The starting design was a 74-residue helical minibinder, modelled against putative domain 1 from Thalassovita autumnalis. Its second and third helices lay across a group of target strands and the loops beside them.

Target sequence: MTSPQLDLTSTGARALVGYDIETDPQGDVLVSLSIGGQHLNRVDTLHGGIVSMLLDTAMGVAASRHFQTGDSLPQVVTLSLTTDFLSAAPSGQRVVARGWIDGGGHKICYAKAELRGEAEEGRLYASGSSVLKRVRDRE

Starting design: HRERRREELRELLREYVDEDEDEIEDLLDSIEDFMDNPAYDIGEILRLLRAIVVTDGFKNPDEAIEAIEEYLRQ

Co-folded model of the target and the binder:
């Protein structure tokens, strides 16, 4: 029997926005979204706030996996998030944010992410970096 | 050196912040991780530590950061 499950990848934001989270064969975290009308800004491209959310989610799950020592993912909090918007992502395509860990220590880790079109060598729409802290476990 | 710095900071935080020992040790771990990153100067470390003490719900976040700043800038 497992403890009460906290699924750090299942949130109200995921339910509202509709992105999916998975890992690739190398273990990197992938956050994907099929861009629909509900995701668009006033000029009909993917809303910058959603771009940042996809990147932050990919980096956050990567951080949780990085700190994981047991069966459940530890919680993390984002202390700093930087997004570089490089190209606008149009409606009607699928985008994928790939997140990975670039360094850190016992409590802090440094993450990077890129948002691209789904196809191999897909166009780079945005990149991000973040500083994350592992939340202290409390019983 | 690292061990002496940690002990000095622990004593300082015990004096100036109203948090339990587990919270103080958690903050000290974060300080050490940031100090190990050569890309950060003291100002950037303090900004990130402020984010931590606010997010963790410290009762007196300004006092915690002021105490750490005084120590690190000596």
């Amino acid at each position: 029997m497992t403890s009460p499950q906290l699924d750090l990848t299942s949130t109200g934001a995921r339910a509202l926005v509709g992105y999916d989270i998975e890992t690739d064969p190398q273990g990197d975290v992938l956050v994907s979204l099929s861009i629909g009308g509900q995701h668009l800004n006033r000029v009909d491209t993917l809303h910058g706030g959603i771009v940042s959310m996809l990147l932050d989610t990919a980096m956050g799950v990567a951080a949780s996996r990085h700190f994981q020592t047991g069966d459940s993912l530890p919680q993390v909090v984002t202390l700093s998030l930087t997004t570089d918007f490089l190209s606008a992502a149009p409606s009607g395509q699928r985008v994928v944010a790939r997140g990975w860990i670039d360094g850190g220590g016992h409590k802090i880790c440094y993450a990077k992410a890129e948002l691209r079109g789904e196809a191999e060598e897909g166009r780079l729409y945005a990149s991000g970096s973040s500083v994350l802290k592992r939340v202290r476990d409390r019983e | 050196h690292r061990e002496r710095r940690r002990e000095e900071l622990r004593e300082l935080l015990r004096e100036y912040v109203d948090e339990d020992e587990d919270e103080i040790e958690d903050l000290l771990d974060s300080i050490e991780d940031f100090m190990d990153n050569p890309a950060y100067d003291i100002g950037e470390i303090l900004r990130l530590l402020r984010a931590i003490v606010v997010t963790d719900g410290f009762k007196n976040p300004d006092e915690a950061i002021e105490a750490i700043e005084e120590y690190l800038r000596q």

On helix 2, the binder's acidic D22, E23 and D26 faced a basic patch formed by the target's K107, K133, R136 and R138, while D33 hydrogen-bonded to the target backbone from H106 to I108. The binder's S30, F34, L48 and I52 covered a hydrophobic strand surface comprising L79, I108 and V131, and its loop residues N37 and Y40 met the target's Y110.

All structures and binding outcomes here were estimated by computation, and none was measured. Each candidate was compared with the template, meaning the best design up to that point.

The first candidate, S30N with F34L, was predicted to be a setback. Both positions lay on helix 2, against the target's I108. The larger, polar N30 only grazed the target, and L34 kept I108 but no longer reached V131. The hydrophobic surface was less well covered, though the pairing left each substitution's share unclear.

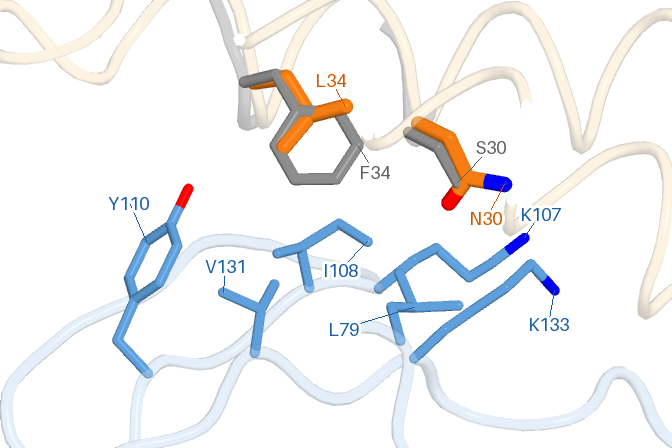
S30N and F34L near the target's I108 and V131, with old side chains in gray, new ones in orange and target residues in blue. In every panel, a dashed line is a polar contact in that particular model; a bond that most other predictions lack is treated as absent in the text.

For D22E, E23W and D26N on helix 2, with R47H on helix 3, the predicted effect on affinity was severely detrimental. No reliable pose emerged, so the new contacts could not be read. R47 had only brushed the target's S80, but E23 and D26 had formed salt bridges to the basic patch, and removing both charges was a plausible cause.

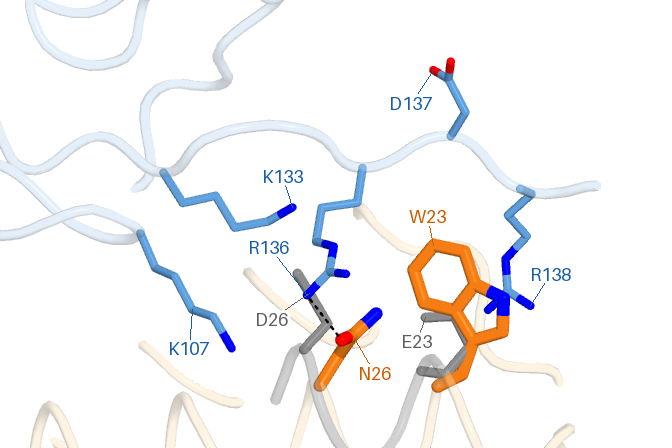
E23W and D26N with the target's K107, K133, R136 and R138.

The D29N variant came next, and its predicted binding was far weaker than the template's. On helix 2, D29 had rested against the target's K107, whereas the similarly sized but neutral asparagine made no lasting contact. The binder's D26 also lost its salt bridges to K107 and K133, while D56 picked up K107. The charge at position 29 thus seemed to help organize the neighboring ion pairs.

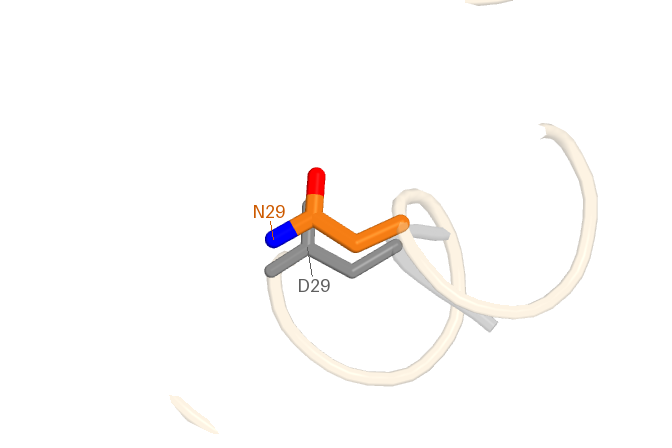
D29N, with the old binder laid onto the new pose and no target residue close enough to be drawn.

In the calculations, E23G, D26R and F34L on helix 2, with I52M on helix 3, appeared to compromise binding badly. The complex could not be modelled with confidence. Arginine put a positive charge where D26 had paired with target lysines, and glycine tends to destabilize helices. Either could have mattered, as could reshaping the hydrophobic contacts, including that of I52 with the target's L79.

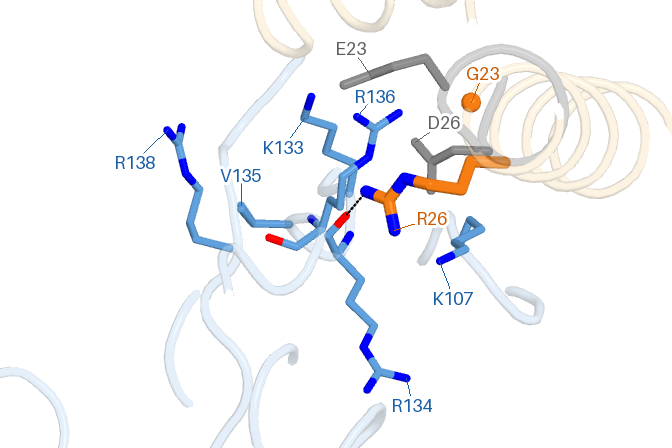
E23G and D26R with the target's K107, K133, R136 and R138.

Once E23M and D26E were made on helix 2, the modelled interaction was undermined. M23 gave up the salt bridges to the target's R136 and R138 and scarcely reached R136. E26 kept its charge and its bridge to K107 but lost K133, hinting that side-chain length mattered here. The binder's L48 also slipped off V131.

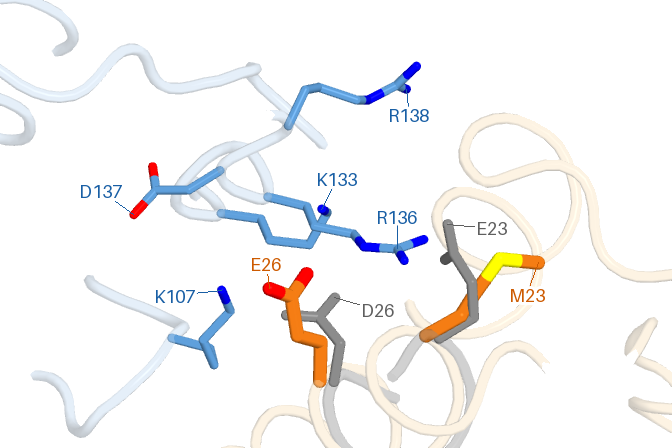
E23M and D26E near the target's K107, K133, R136 and R138.

Carrying F34Y, Y40G, R47P and I52V, the binder formed a predicted interaction far weaker than the template's. No trustworthy pose was found. Glycine removed the loop ring that had met the target's Y110, tyrosine added a hydroxyl near I108 and V131, and valine shortened the side chain facing L79. Proline probably disrupted helix 3 as well.

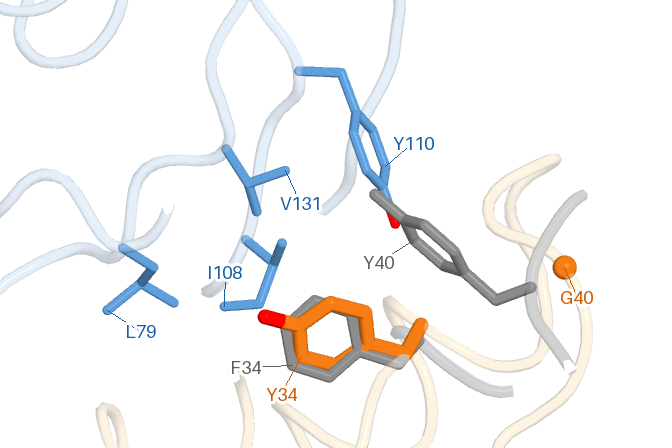
F34Y and Y40G with the target's L79, I108, Y110 and V131.

D22Q and D26R on helix 2, with N37F and Y40W in the following loop, were likely a major setback, by the same modelling. Again the binder had no dependable placement. These substitutions removed acidic partners of the target's R136, K107 and K133, and replaced the asparagine that had hydrogen-bonded to Y110 with a ring unable to do so. The starting design remained the template.

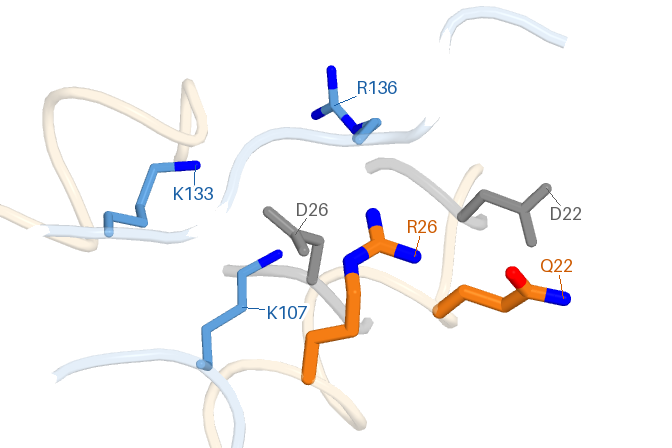
D22Q and D26R with the target's K107, K133 and R136.

The expected effect of R4E with E23L on affinity was beneficial. L23, on helix 2, gave up the salt bridges to the target's R136 and R138 but still lay against R136, whose long side chain offers some nonpolar surface. The binder's D29 gained a salt bridge to K107. Position 4, on helix 1, had no regular contact before or after, although its charge reversal may have suited the basic site from a distance. Neither substitution could be credited alone, and both entered the template.

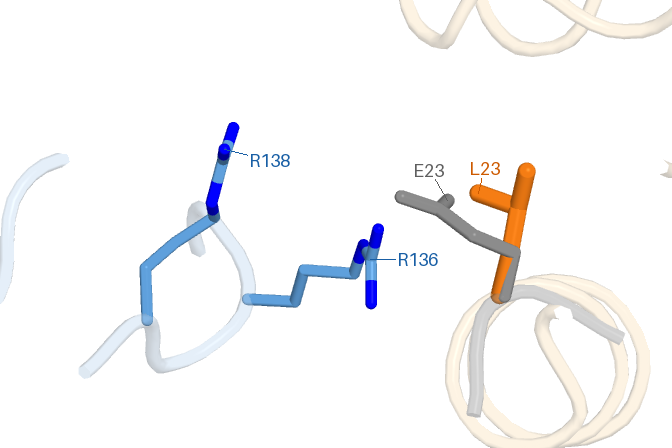
E23L beside the target's R136 and R138.

Next came F34L by itself, and predicted binding was stronger than the template's. The smaller side chain on helix 2 kept the target's I108 and let go of V131, so the contacts did not explain the gain. Leucine may simply have fitted the helix or the space better. The result cast suspicion on S30N in the first candidate, although the background had since changed. F34L was carried forward.

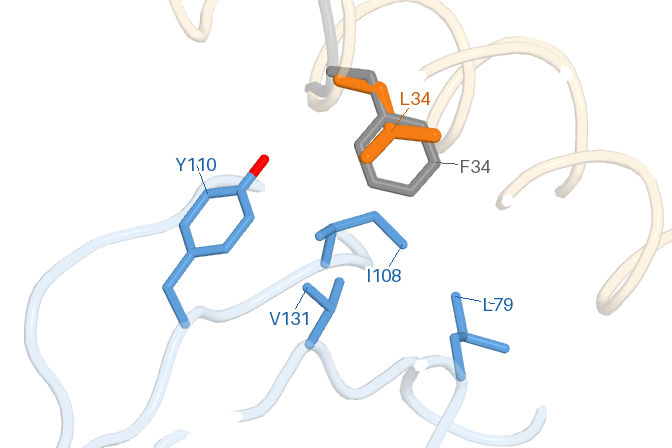
F34L among the target's L79, I108, Y110 and V131.

By computation, L23W, S30I and D33H on helix 2, with L48I on helix 3, appeared to impair binding greatly. The pose shifted: W23 moved from the target's R136 to K107 and I108, I30 spread onto Y110 and V131, and I48 traded L79 for S80. H33 lay against Y110, abandoning the backbone hydrogen bonds. The binder's D26 took over part of that backbone site but lost its lysine salt bridges. Extra hydrophobic contact evidently did not compensate for the displaced polar network.

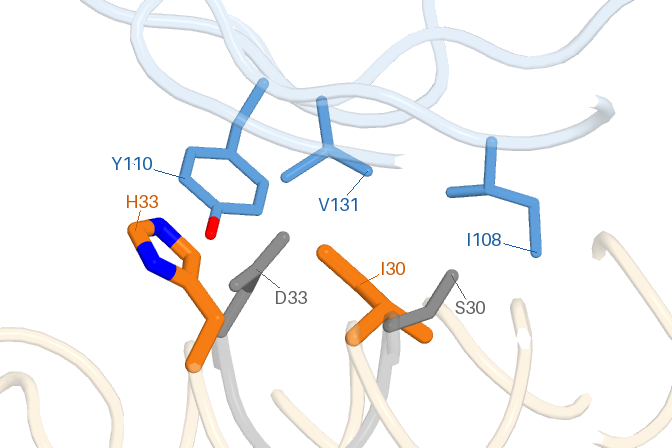
S30I and D33H near the target's I108, Y110 and V131, with the old binder laid onto the new pose.

With L23A and A51T in place, the modelled interaction was preserved at about the template's level. On helix 2, A23 hardly reached the target's R136, and the binder's D20 lost a salt bridge it had by then formed with that arginine. On helix 3, T51 made fuller contact with L79, and T55 reached V77. Losses and gains may have cancelled, and the template was kept.

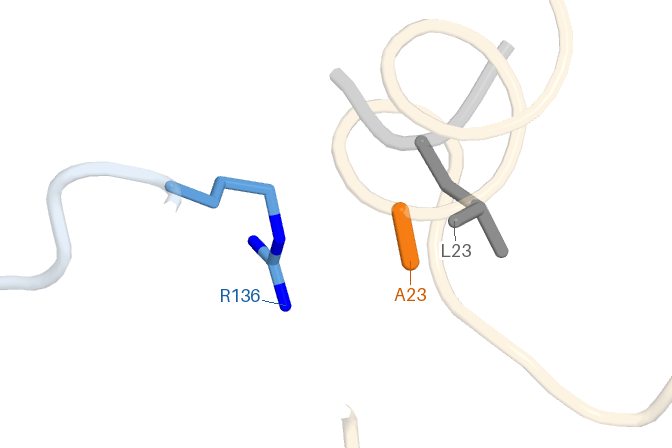
L23A beside the target's R136.

Bearing E32D, Y40F, L49T and V53L, the binder formed an interaction predicted to be stronger than the template's. Of these positions only 40, in the loop, contacted the target, and its ring stayed against Y110 without the hydroxyl. Position 32 on helix 2 and positions 49 and 53 on helix 3 may have acted indirectly, since the binder's A51 settled onto L79 and T55 onto V77. The source of the gain was not isolated, and all four substitutions joined the template.

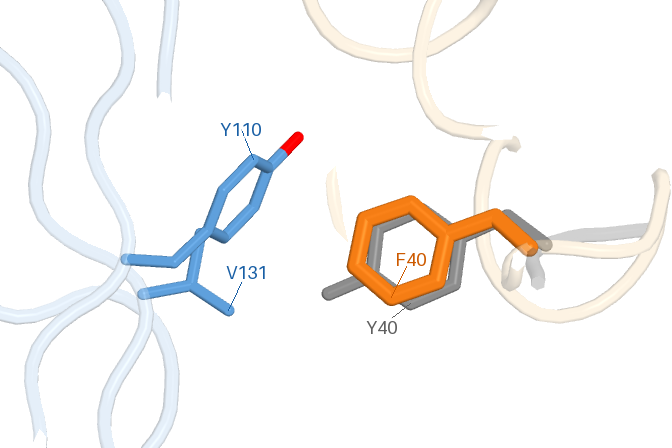
Y40F with the target's Y110 and V131.

F40Y with A51Q was forecast to be a step backward. The restored loop tyrosine still met the target's Y110, and Q51 on helix 3 added a hydrogen bond to the backbone of L79. However, the binder's L48 lost V131 and T55 lost V77. The longer glutamine may have propped the helix away from the strands, though the returning hydroxyl could also have contributed.

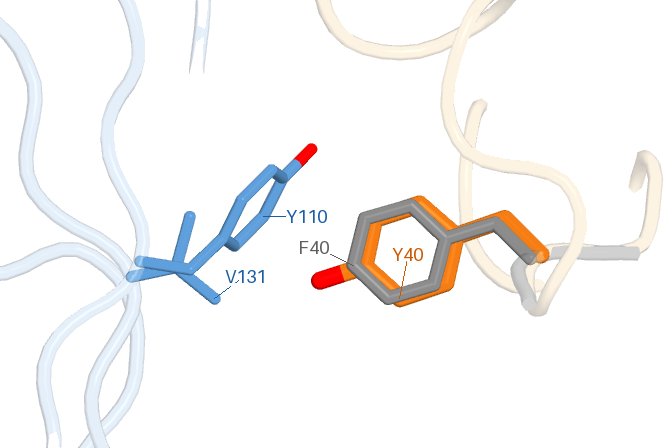
F40Y with the target's Y110 and V131.

For D20E, D22N, L23I and L48K, the computed effect on affinity was strongly detrimental. E20, in the loop before helix 2, lost the salt bridge to the target's R136. N22 made only a glancing contact, while I23 stayed against R136. On helix 3, K48 touched L79 and S80 as well as V131, but brought a charge to a largely hydrophobic surface. That mismatch and the lost bridge were both reasonable suspects.

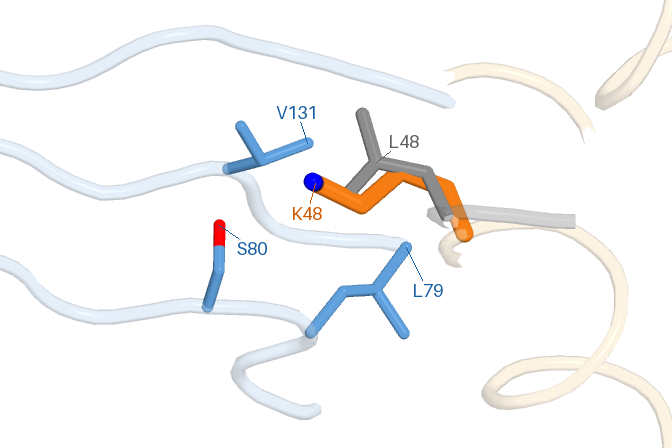
L48K against the target's L79, S80 and V131.

The D22E variant was predicted to bind on par with the template. On helix 2, D22 had by now only skimmed the target's R136, and the longer glutamate formed a salt bridge with it. Perhaps this added little because the binder's D20 already paired with that arginine. The substitution was not kept.

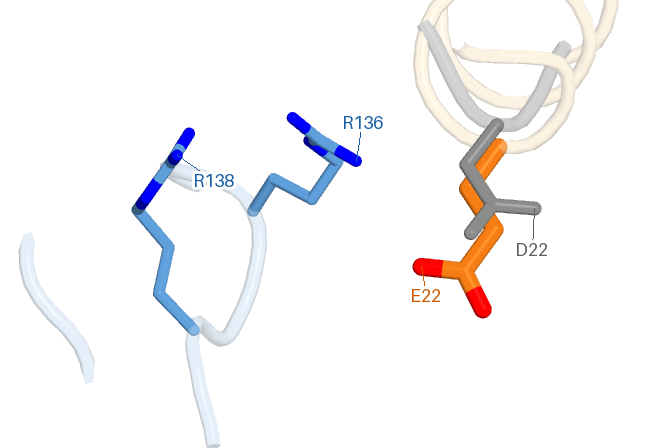
D22E near the target's R136 and R138.

In the models, D33N appeared to weaken binding drastically. D33, on helix 2, had lain against the target's G105 and I108 and hydrogen-bonded to the backbone of H106, K107 and I108. N33 held no stable contact, and the pose shifted, with the binder's D20 and L23 leaving R136 and D26 losing its bridge to K107. A carboxylate can accept hydrogen bonds from a run of backbone NH groups, and replacing one oxygen with an NH2 donor probably spoiled that fit.

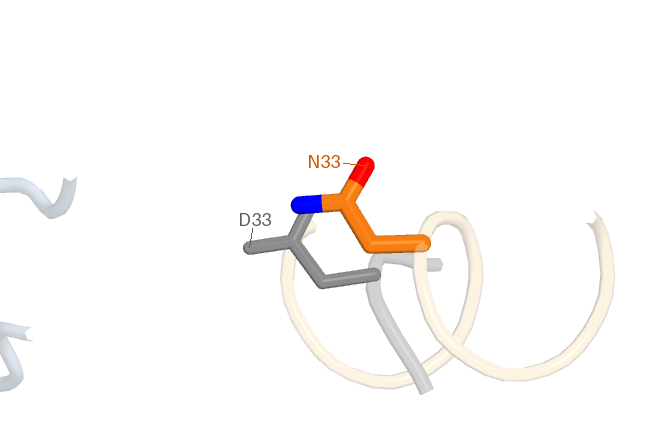
D33N, with the old binder laid onto the new pose and no target residue close enough to be drawn.

After F40L and L48Q were introduced, the predicted interaction was weakened. L40 still met the target's Y110 from the loop, but without an aromatic ring. Q48 on helix 3 kept V131, reached L79 and hydrogen-bonded to S80. The new bond apparently did not offset the lost ring, the added polarity, or both, and the template stood.

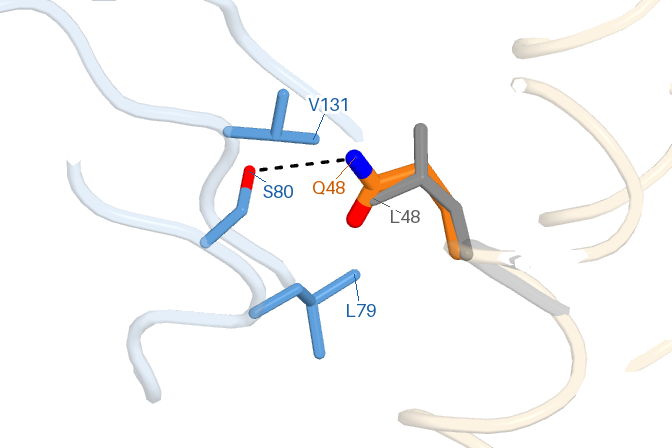
L48Q against the target's L79, S80 and V131.

The best design overall therefore carried R4E, E23L, E32D, F34L, Y40F, L49T and V53L. It was predicted to bind far better than the starting design, and its interface was modelled with confidence.

Final design: HREERREELRELLREYVDEDEDLIEDLLDSIDDLMDNPAFDIGEILRLTRAILVTDGFKNPDEAIEAIEEYLRQ

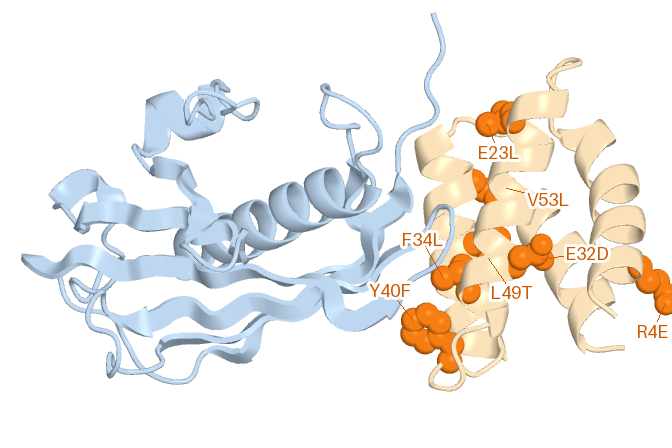
The whole final complex, with the target in pale blue, the binder in pale orange and the side chains that differ from the start as orange spheres.

Against this target, the predictions favored an acidic face on helix 2. The clearest requirements were the binder's D33, at the target backbone from H106 to I108, and D29, at K107, since asparagine alone at either position was very costly. Every candidate that altered D26, the partner of K107 and K133, also fared worse, though always alongside other substitutions. The binder's D20 and D56 completed the charge pairing at R136 and K133, whereas position 23 did not need an acid and an added salt bridge from position 22 brought no predicted gain.

Over the target's strands, the predictions favored modest, mostly nonpolar side chains: S30 and L34 at I108, L48 at V131, A51 and I52 at L79, and T55 at V77. Leucine outperformed phenylalanine at position 34, and the target's Y110 was best served by N37 with an aromatic F40. On evidence from combined substitutions, the changes to avoid were arginine at 26, larger residues at 30, and long polar or charged side chains at 48 and 51, even where they added a hydrogen bond.